# Editing a minibinder against a GntR C-terminal domain-containing protein

The target is a GntR C-terminal domain-containing protein from an unclassified Pseudomonas.

Target sequence: MAAPDLEQTRQILHARRLTEITLVRLACQQPRRQLQPLRELIAQEREAIARDQRGPAIRLSGEFHLQLAEIAGNGPLAQFLGSLVPLTSLAIAQFEGQARNYCSWQEHSKIIDALQEADAEKAETLMNQHLAHLEQRLLGGL

Starting binder sequence: QDEEVKDLLRAMLFFLEFNPTDEAEEIVEAVFEFLAEEFGISPADVEEFEEALRRFRRRRRRRRRR

Folding the sequences together gives this model.
């Protein structure tokens, strides 16, 4: 699969924003939401970053979003997101030499904390900010 | 917000182009219905999306018959 061009990347990132702010709100509504697997992914992402393993770090960052989508309990939204995240990961990989902004695990951790509290408005705000940071990282150098 | 909604709709059509199956159409319709309710998609954008979806279905029908 070829990496998306810049226009496609913008379209995909905007679709992710709208889809994922909805998914985090739904995830907050799940009384049996299991957050430990997400915390384990963040720990692996942090370790990959500390070891300068860029490929694994990108993959694990994407996996966080996909597992969060499973918690939300809406199959169609999760399946739709499953098509967008890998394309975004290819776009991230294409930006070799960009400043390394690995704040994603820290931002992911804050999102999990909001999910723990079932604070939907906070989770939506944090996810929106996280994806806006990603958009700036990928497109802001233009 | 309106431009982001347009990009969302474009991404749904992109999804269908990579997954030209009845299952993918059902996914897109469910996603569209849910997110239209969530974000209040304008009638003009709904019409544009539905027209694009009709064009996609016509092209898909022709490919299946070949």
């Amino acid at each position: 699969m070829a990496a998306p061009d810049l226009e496609q990347t913008r379209q995909i990132l905007h679709a992710r924003r709208l889809t994922e702010i909805t998914l985090v709100r739904l995830a907050c509504q799940q009384p049996r939401r299991q957050l430990q697997p997400l915390r384990e992914l963040i720990a692996q992402e942090r370790e990959a970053i500390a070891r300068d393993q860029r490929g694994p770090a990108i993959r694990l960052s994407g996996e966080f979003h996909l597992q969060l989508a499973e918690i939300a309990g809406n199959g169609p939204l999760a399946q739709f997101l499953g098509s967008l995240v890998p394309l975004t990961s290819l776009a991230i990989a294409q930006f070799e030499g960009q400043a390394r902004n690995y704040c994603s695990w820290q931002e992911h951790s804050k999102i999990i904390d909001a999910l723990q509290e079932a604070d939907a408005e906070k989770a939506e705000t944090l996810m929106n900010q996280h994806l806006a940071h990603l958009e700036q990282r990928l497109l802001g150098g233009l | 917000q309106d431009e982001e909604v347009k990009d969302l709709l474009r991404a749904m059509l992109f999804f269908l182009e990579f997954n030209p199956t009845d299952e993918a159409e059902e996914i897109v319709e469910a996603v569209f219905e849910f997110l239209a309710e969530e974000f209040g998609i304008s009638p003009a954008d709904v019409e544009e999306f539905e027209e694009a979806l009709r064009r996609f279905r016509r092209r898909r029908r022709r490919r299946r018959r070949r």

All structures and binding outcomes here are computed predictions, and none has been measured.

## Mutant 1

With the starting binder as the reference, what do R10→Y, F14→T and L35→W do? Together they are predicted to be strongly deleterious, and no reliable bound structure emerges. In the reference, binder R10 touches target Q11, F14 meets target Q8 and L87, and L35 rests against target T22 and L77. Threonine may cover too little surface, or tryptophan may be too bulky, but the effects cannot be separated.

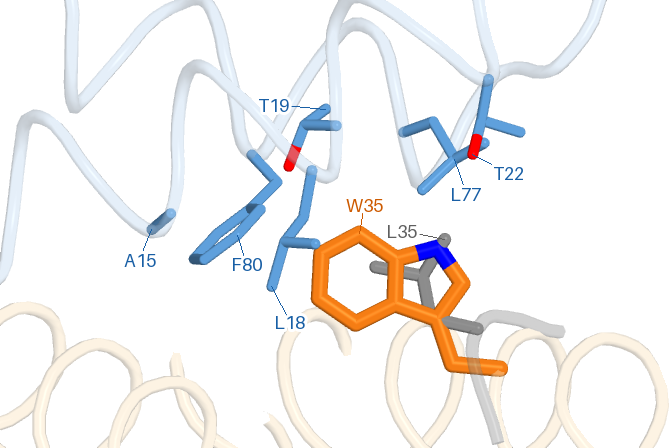
Binder L35→W near target L18, T22 and L77, with the old side chain gray, the new one orange and target residues blue. Only one of the repeated predictions is pictured each time, with dashes for its possible hydrogen bonds; the discussion ignores those that don't recur across predictions.

## Mutant 2

How does the binder respond to F15→L, A30→G and F34→D? The prediction is strongly deleterious, with no dependable placement on the target. Binder F15 normally lies against target F80 and S83, A30 against P76, and F34 against T22, L26 and L77. Aspartate brings charge to a largely nonpolar patch and glycine can loosen the second helix, so either may contribute, as may the loss of the F15 ring.

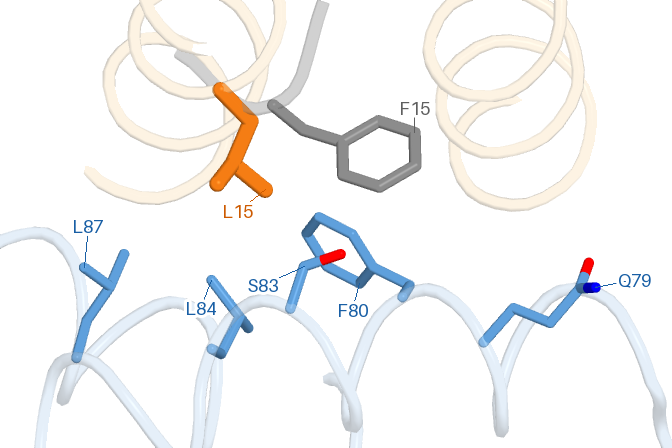
Binder F15→L beside target F80, S83 and L87.

## Mutant 3

What follows from F18→M and I27→T? This pair is predicted to be beneficial and becomes the reference. Binder position 18 makes no consistent contact before or after. At position 27, threonine keeps isoleucine's contacts with target P76 and Q79, reaches F80 and forms a hydrogen bond to Q79. A small hydroxyl-bearing side chain plausibly suits this partly polar spot, although neither edit is tested alone.

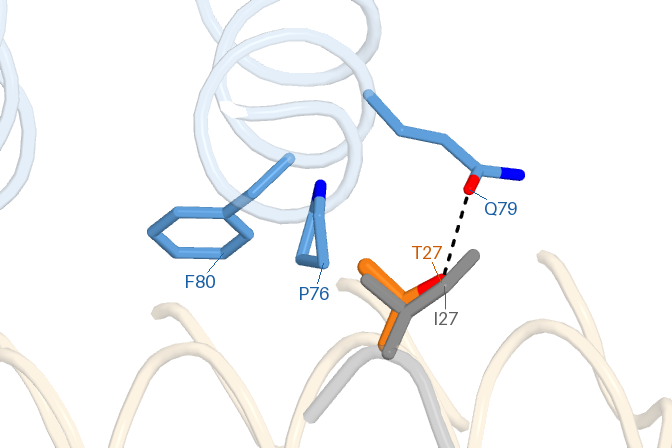
Binder I27→T beside target P76, Q79 and F80.

## Mutant 4

What happens with T27→L and F39→V? The mutant is predicted to be strongly deleterious. Binder L27 still meets target P76 and Q79 but loses F80 and the hydrogen bond. Where binder F39 lay against target L18 and I21, the shorter valine only grazes L18 and T22. Binder A30 also leaves target P76, and new contacts from binder A11 and L-shaped neighbour F14 to target I12 apparently do not compensate.

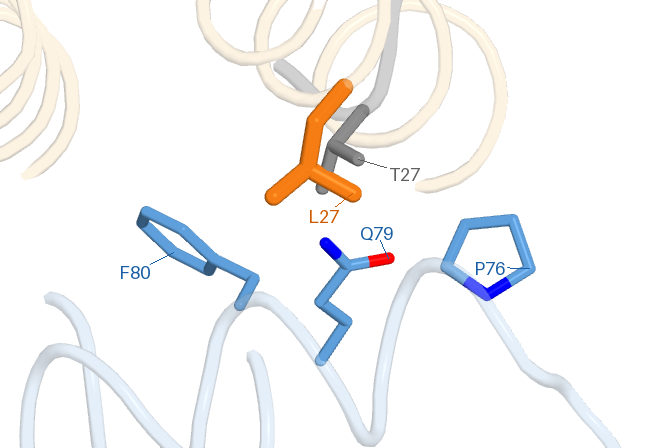
Binder T27→L beside target P76, Q79 and F80.

## Mutant 5

How do F14→T and E38→D fare? They are predicted to be strongly deleterious, leaving the binding arrangement uncertain. In the reference, binder F14 touches target L87 and E38 forms a salt bridge with target R25. Aspartate keeps the charge but has less reach, and both new residues favor helices less. F14→T also appears in mutant 1, which casts suspicion on it without isolating it.

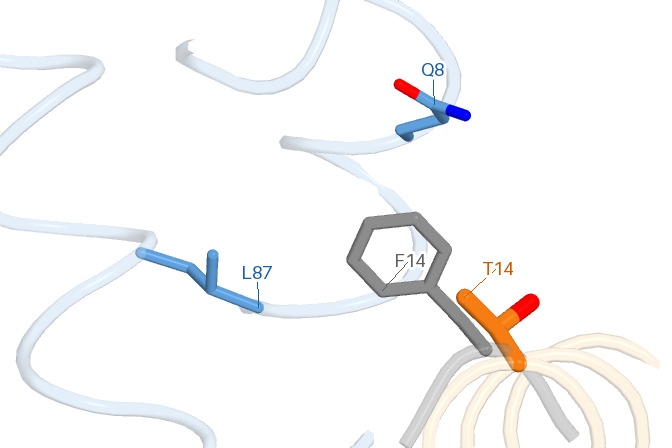
Binder F14→T near target Q8 and L87.

## Mutant 6

What is the effect of E3→L, T27→P and V31→I? A strongly deleterious effect is predicted, and the complex cannot be modelled reliably. Binder E3 only brushes target R10 in the reference, whereas T27 and V31 both sit against target P76 and F80. Proline is a plausible cause, since it cannot replace threonine's hydrogen bond to target Q79 and may distort the second helix.

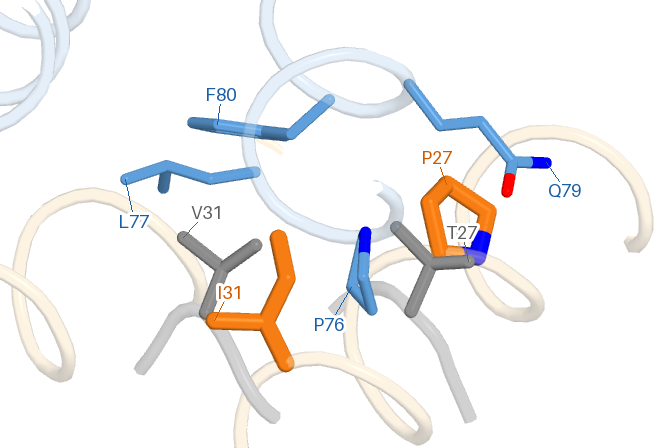
Binder V31→I and T27→P near target P76, L77, Q79 and F80.

## Mutant 7

What comes of pairing F14→L with V31→I? The pair is predicted to be neutral, so the reference stays. Binder position 14 trades target L87 for I12, exchanging one nonpolar partner for another. Binder I31 meets target P76, L77 and F80 just as valine does. The site seems to accept the extra carbon, making V31→I an unlikely sole cause of mutant 6's result.

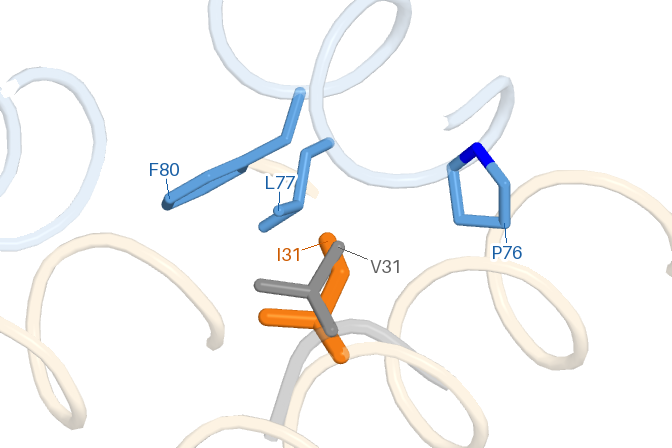
Binder V31→I against target P76, L77 and F80.

## Mutant 8

How do R10→K and T27→I compare with the reference? Their combined effect is predicted to be neutral. Binder K10 keeps the contact with target Q11 without arginine's close approach to the positive target R10. Binder I27 retains target P76 and Q79 but gives up F80 and the hydrogen bond. Reduced repulsion might offset that loss, or the bond may matter less than mutant 3 suggests.

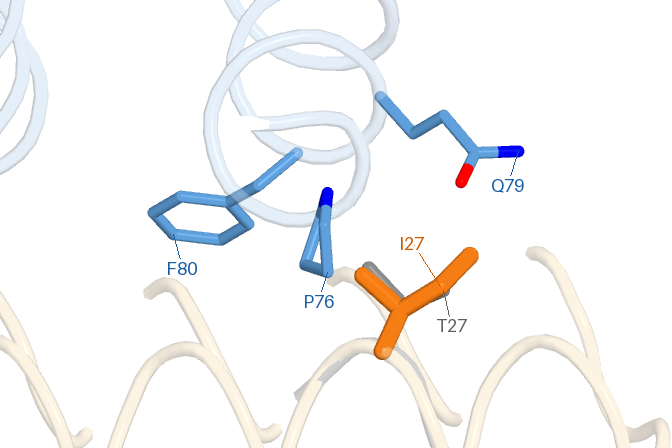
Binder T27→I beside target P76, Q79 and F80.

## Mutant 9

What if R10→K comes with L35→I? The prediction is neutral. Binder K10 again touches target Q11 and avoids the nearby like charge. Isoleucine, which branches closer to the backbone, loses binder L35's contacts with target T22 and L77, while binder F34 shifts from target T22 to N74. These leucine contacts appear dispensable here, unless lysine masks their loss.

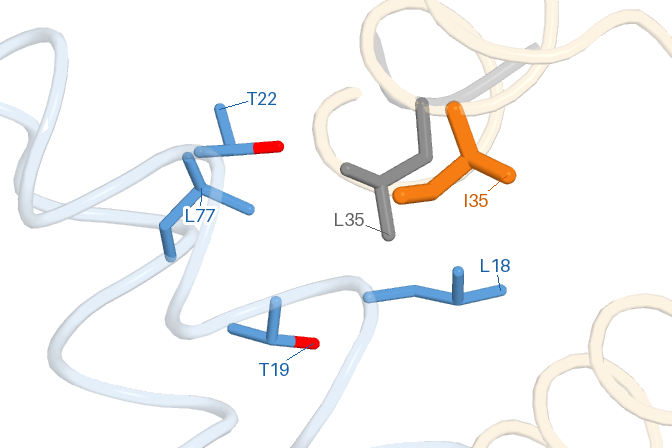
Binder L35→I near target L18, T19, T22 and L77.

## Mutant 10

Where do M18→I and F39→Y lead? This mutant is predicted to be neutral. Binder I18 lightly touches target L87, where methionine has no regular partner. Binder Y39 loses target I21 but stays against L18, and its hydroxyl forms hydrogen bonds to T22 and the L18 backbone. Such bonds replace ones to water, which may explain the lack of gain.

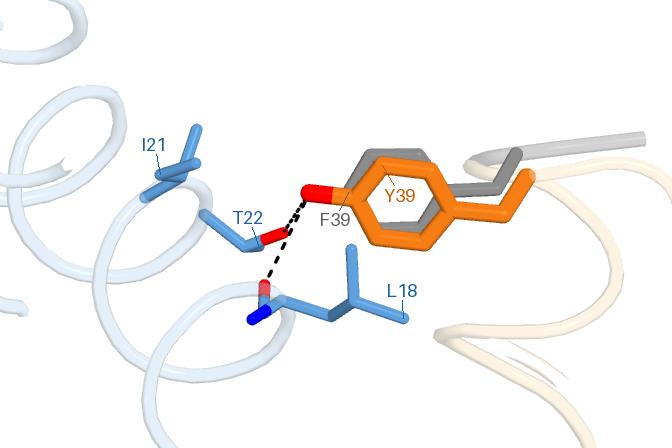
Binder F39→Y beside target L18, I21 and T22.

## Mutant 11

What do M12→L and F14→L do together? They are predicted to be beneficial, and both carry forward into the new reference. Binder L12 touches target F80 as methionine does, while position 14 again moves from target L87 to I12. Because F14→L is part of a neutral pair in mutant 7, M12→L may be the contributor, perhaps as a less flexible partner for the aromatic ring. The contacts alone do not explain the gain.

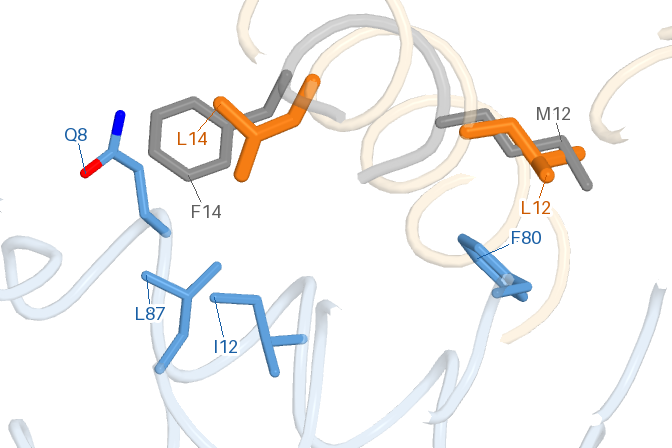
Binder F14→L and M12→L near target Q8, I12, F80 and L87.

## Mutant 12

What results from D7→S and F34→I? The outcome is predicted to be neutral. Binder S7 loses aspartate's salt bridge with target R10 but keeps Q11 and the hydrogen bond to H14. Binder I34 holds only target L77, releasing T22 and L26. Elsewhere, binder L35 gains target T19, binder L8 leaves target A15, and the two R10 side chains separate. Neither this salt bridge nor the ring at 34 seems essential.

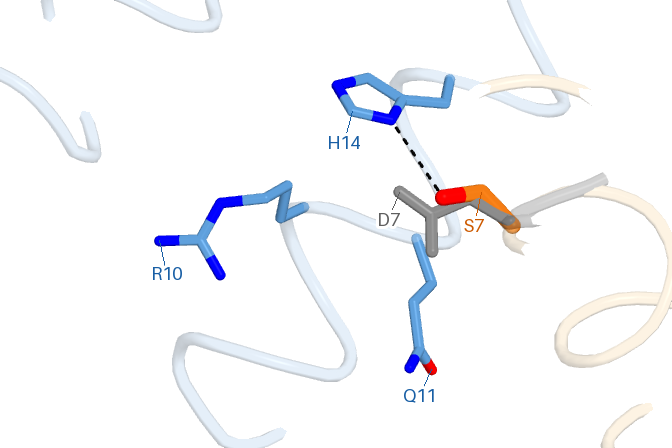
Binder D7→S beside target R10, Q11 and H14.

## Mutant 13

How does D7→S behave alongside E4→L? The combination is predicted to be deleterious. Binder L4 touches target H14 and L18, and binder E3 gains H14, but the salt bridge from binder E4 to target R17 disappears. Binder S7 again lacks the bridge to target R10. Since mutant 12 tolerates serine, the likely cost is losing E4, or losing both acids beside this arginine-rich stretch.

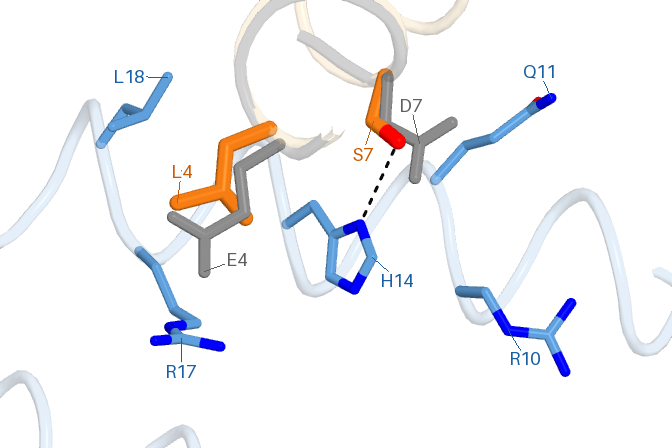
Binder D7→S and E4→L near target R10, H14, R17 and L18.

## Mutant 14

What about M18→L, F34→I and R63→A? These edits are predicted to be neutral overall. Binder M18 touches target L87 in the current reference, and leucine meets target M1 instead. Binder I34 again keeps only target L77. Position 63, in the binder's third helix, has no lasting target contact as arginine or alanine, so little change is expected there.

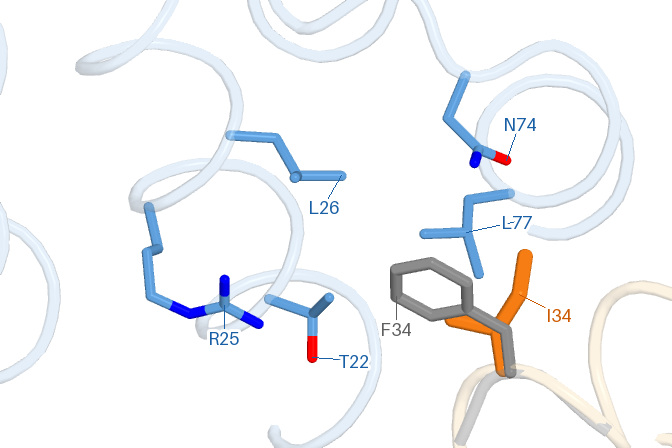
Binder F34→I near target T22, L26 and L77.

## Mutant 15

What is the result of L12→I and L14→G? It is predicted to be strongly deleterious, with no trustworthy bound arrangement. In the reference, binder L12 meets target F80 and L14 meets target I12. Glycine removes the latter side chain and may destabilize the first helix, while isoleucine could fit F80 differently. Either edit could be responsible.

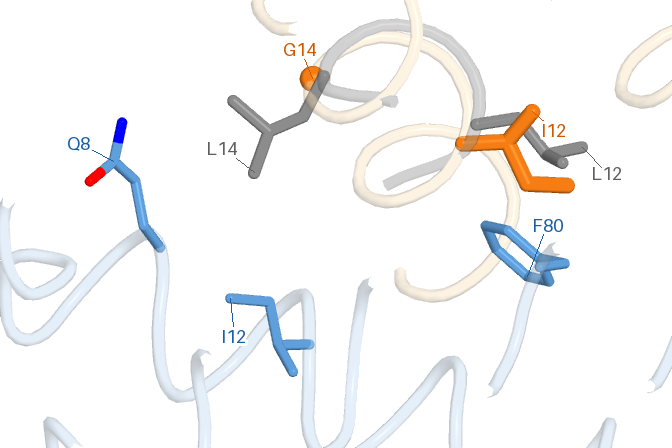
Binder L12→I and L14→G near target Q8, I12 and F80, with the mutant laid onto the earlier design's pose.

## Mutant 16

How do V5→I, L8→S and L14→I play out? The set is predicted to be neutral. Binder position 5 still only skims target L18, and position 14 switches from target I12 to Q8. Binder S8 keeps target A15 but loses L18 and F80. Binder F34 also leaves target L26, and L35 leaves T22 and L77. Binder E4 gains target L18 and binder M18 gains target M1, but the contacts do not readily explain why so much loss is tolerated.

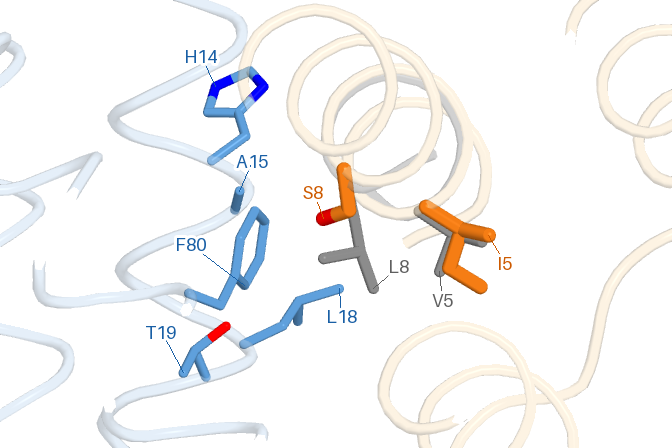
Binder L8→S and V5→I near target A15, L18 and F80.

## Mutant 17

What do L9→I, F34→I and E38→A bring? They are predicted to be beneficial, and this mutant becomes the reference. Binder position 9 remains without a consistent contact, and I34 keeps only target L77. Binder A38 gives up the salt bridge to target R25, just grazing it and T22. Meanwhile, binder L35 gains target L18 and T19, and E4 gains L18. Smaller side chains may let the second helix settle closer, though no edit is isolated and F34→I also appears in neutral mutants.

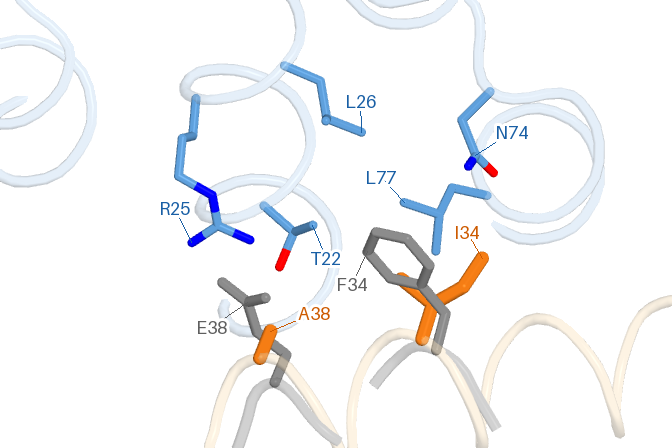
Binder F34→I and E38→A near target T22, R25, L26 and L77.

## What the target wants from a binder

Mutant 17 is the best design overall, with a large predicted improvement over the start and a confidently modelled interface. It carries L9→I, M12→L, F14→L, F18→M, I27→T, F34→I and E38→A.

Final binder sequence: QDEEVKDLIRALLLFLEMNPTDEAEETVEAVFEILAEAFGISPADVEEFEEALRRFRRRRRRRRRR

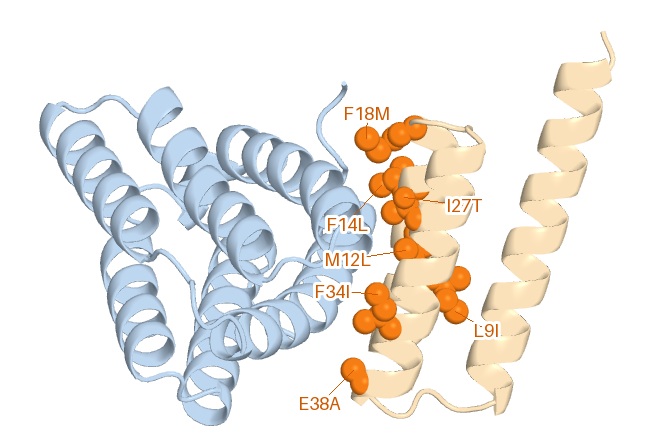
The final complex, with the target pale blue, the binder pale orange and side chains that differ from the start as orange spheres.

The predictions favor nonpolar side chains on the binder's first two helices. Binder L8, L12, F15 and V31 surround target F80, although serine is tolerated at 8 in one combination. Binder V31, I34 and L35 cover target L77, and L35 and F39 meet target L18. Position 14 accepts leucine, isoleucine or phenylalanine, position 31 valine or isoleucine, and position 39 either phenylalanine or tyrosine.

Among polar contacts, the predictions favor keeping an acid at binder position 4, facing target R17. Aspartate or serine at 7 can hydrogen-bond to target H14, and threonine at 27 suits target Q79, though isoleucine is tolerated. The salt bridge to target R25 appears unnecessary, with alanine at binder position 38 in the best design.

The predictions disfavor mutants that remove both acids at binder positions 4 and 7, put threonine or glycine at 14, introduce proline or glycine into the second helix, place aspartate at 34 or 38, or put tryptophan at 35 or valine at 39. Each of these comes with other edits, so the cautions apply most firmly to the combinations tested.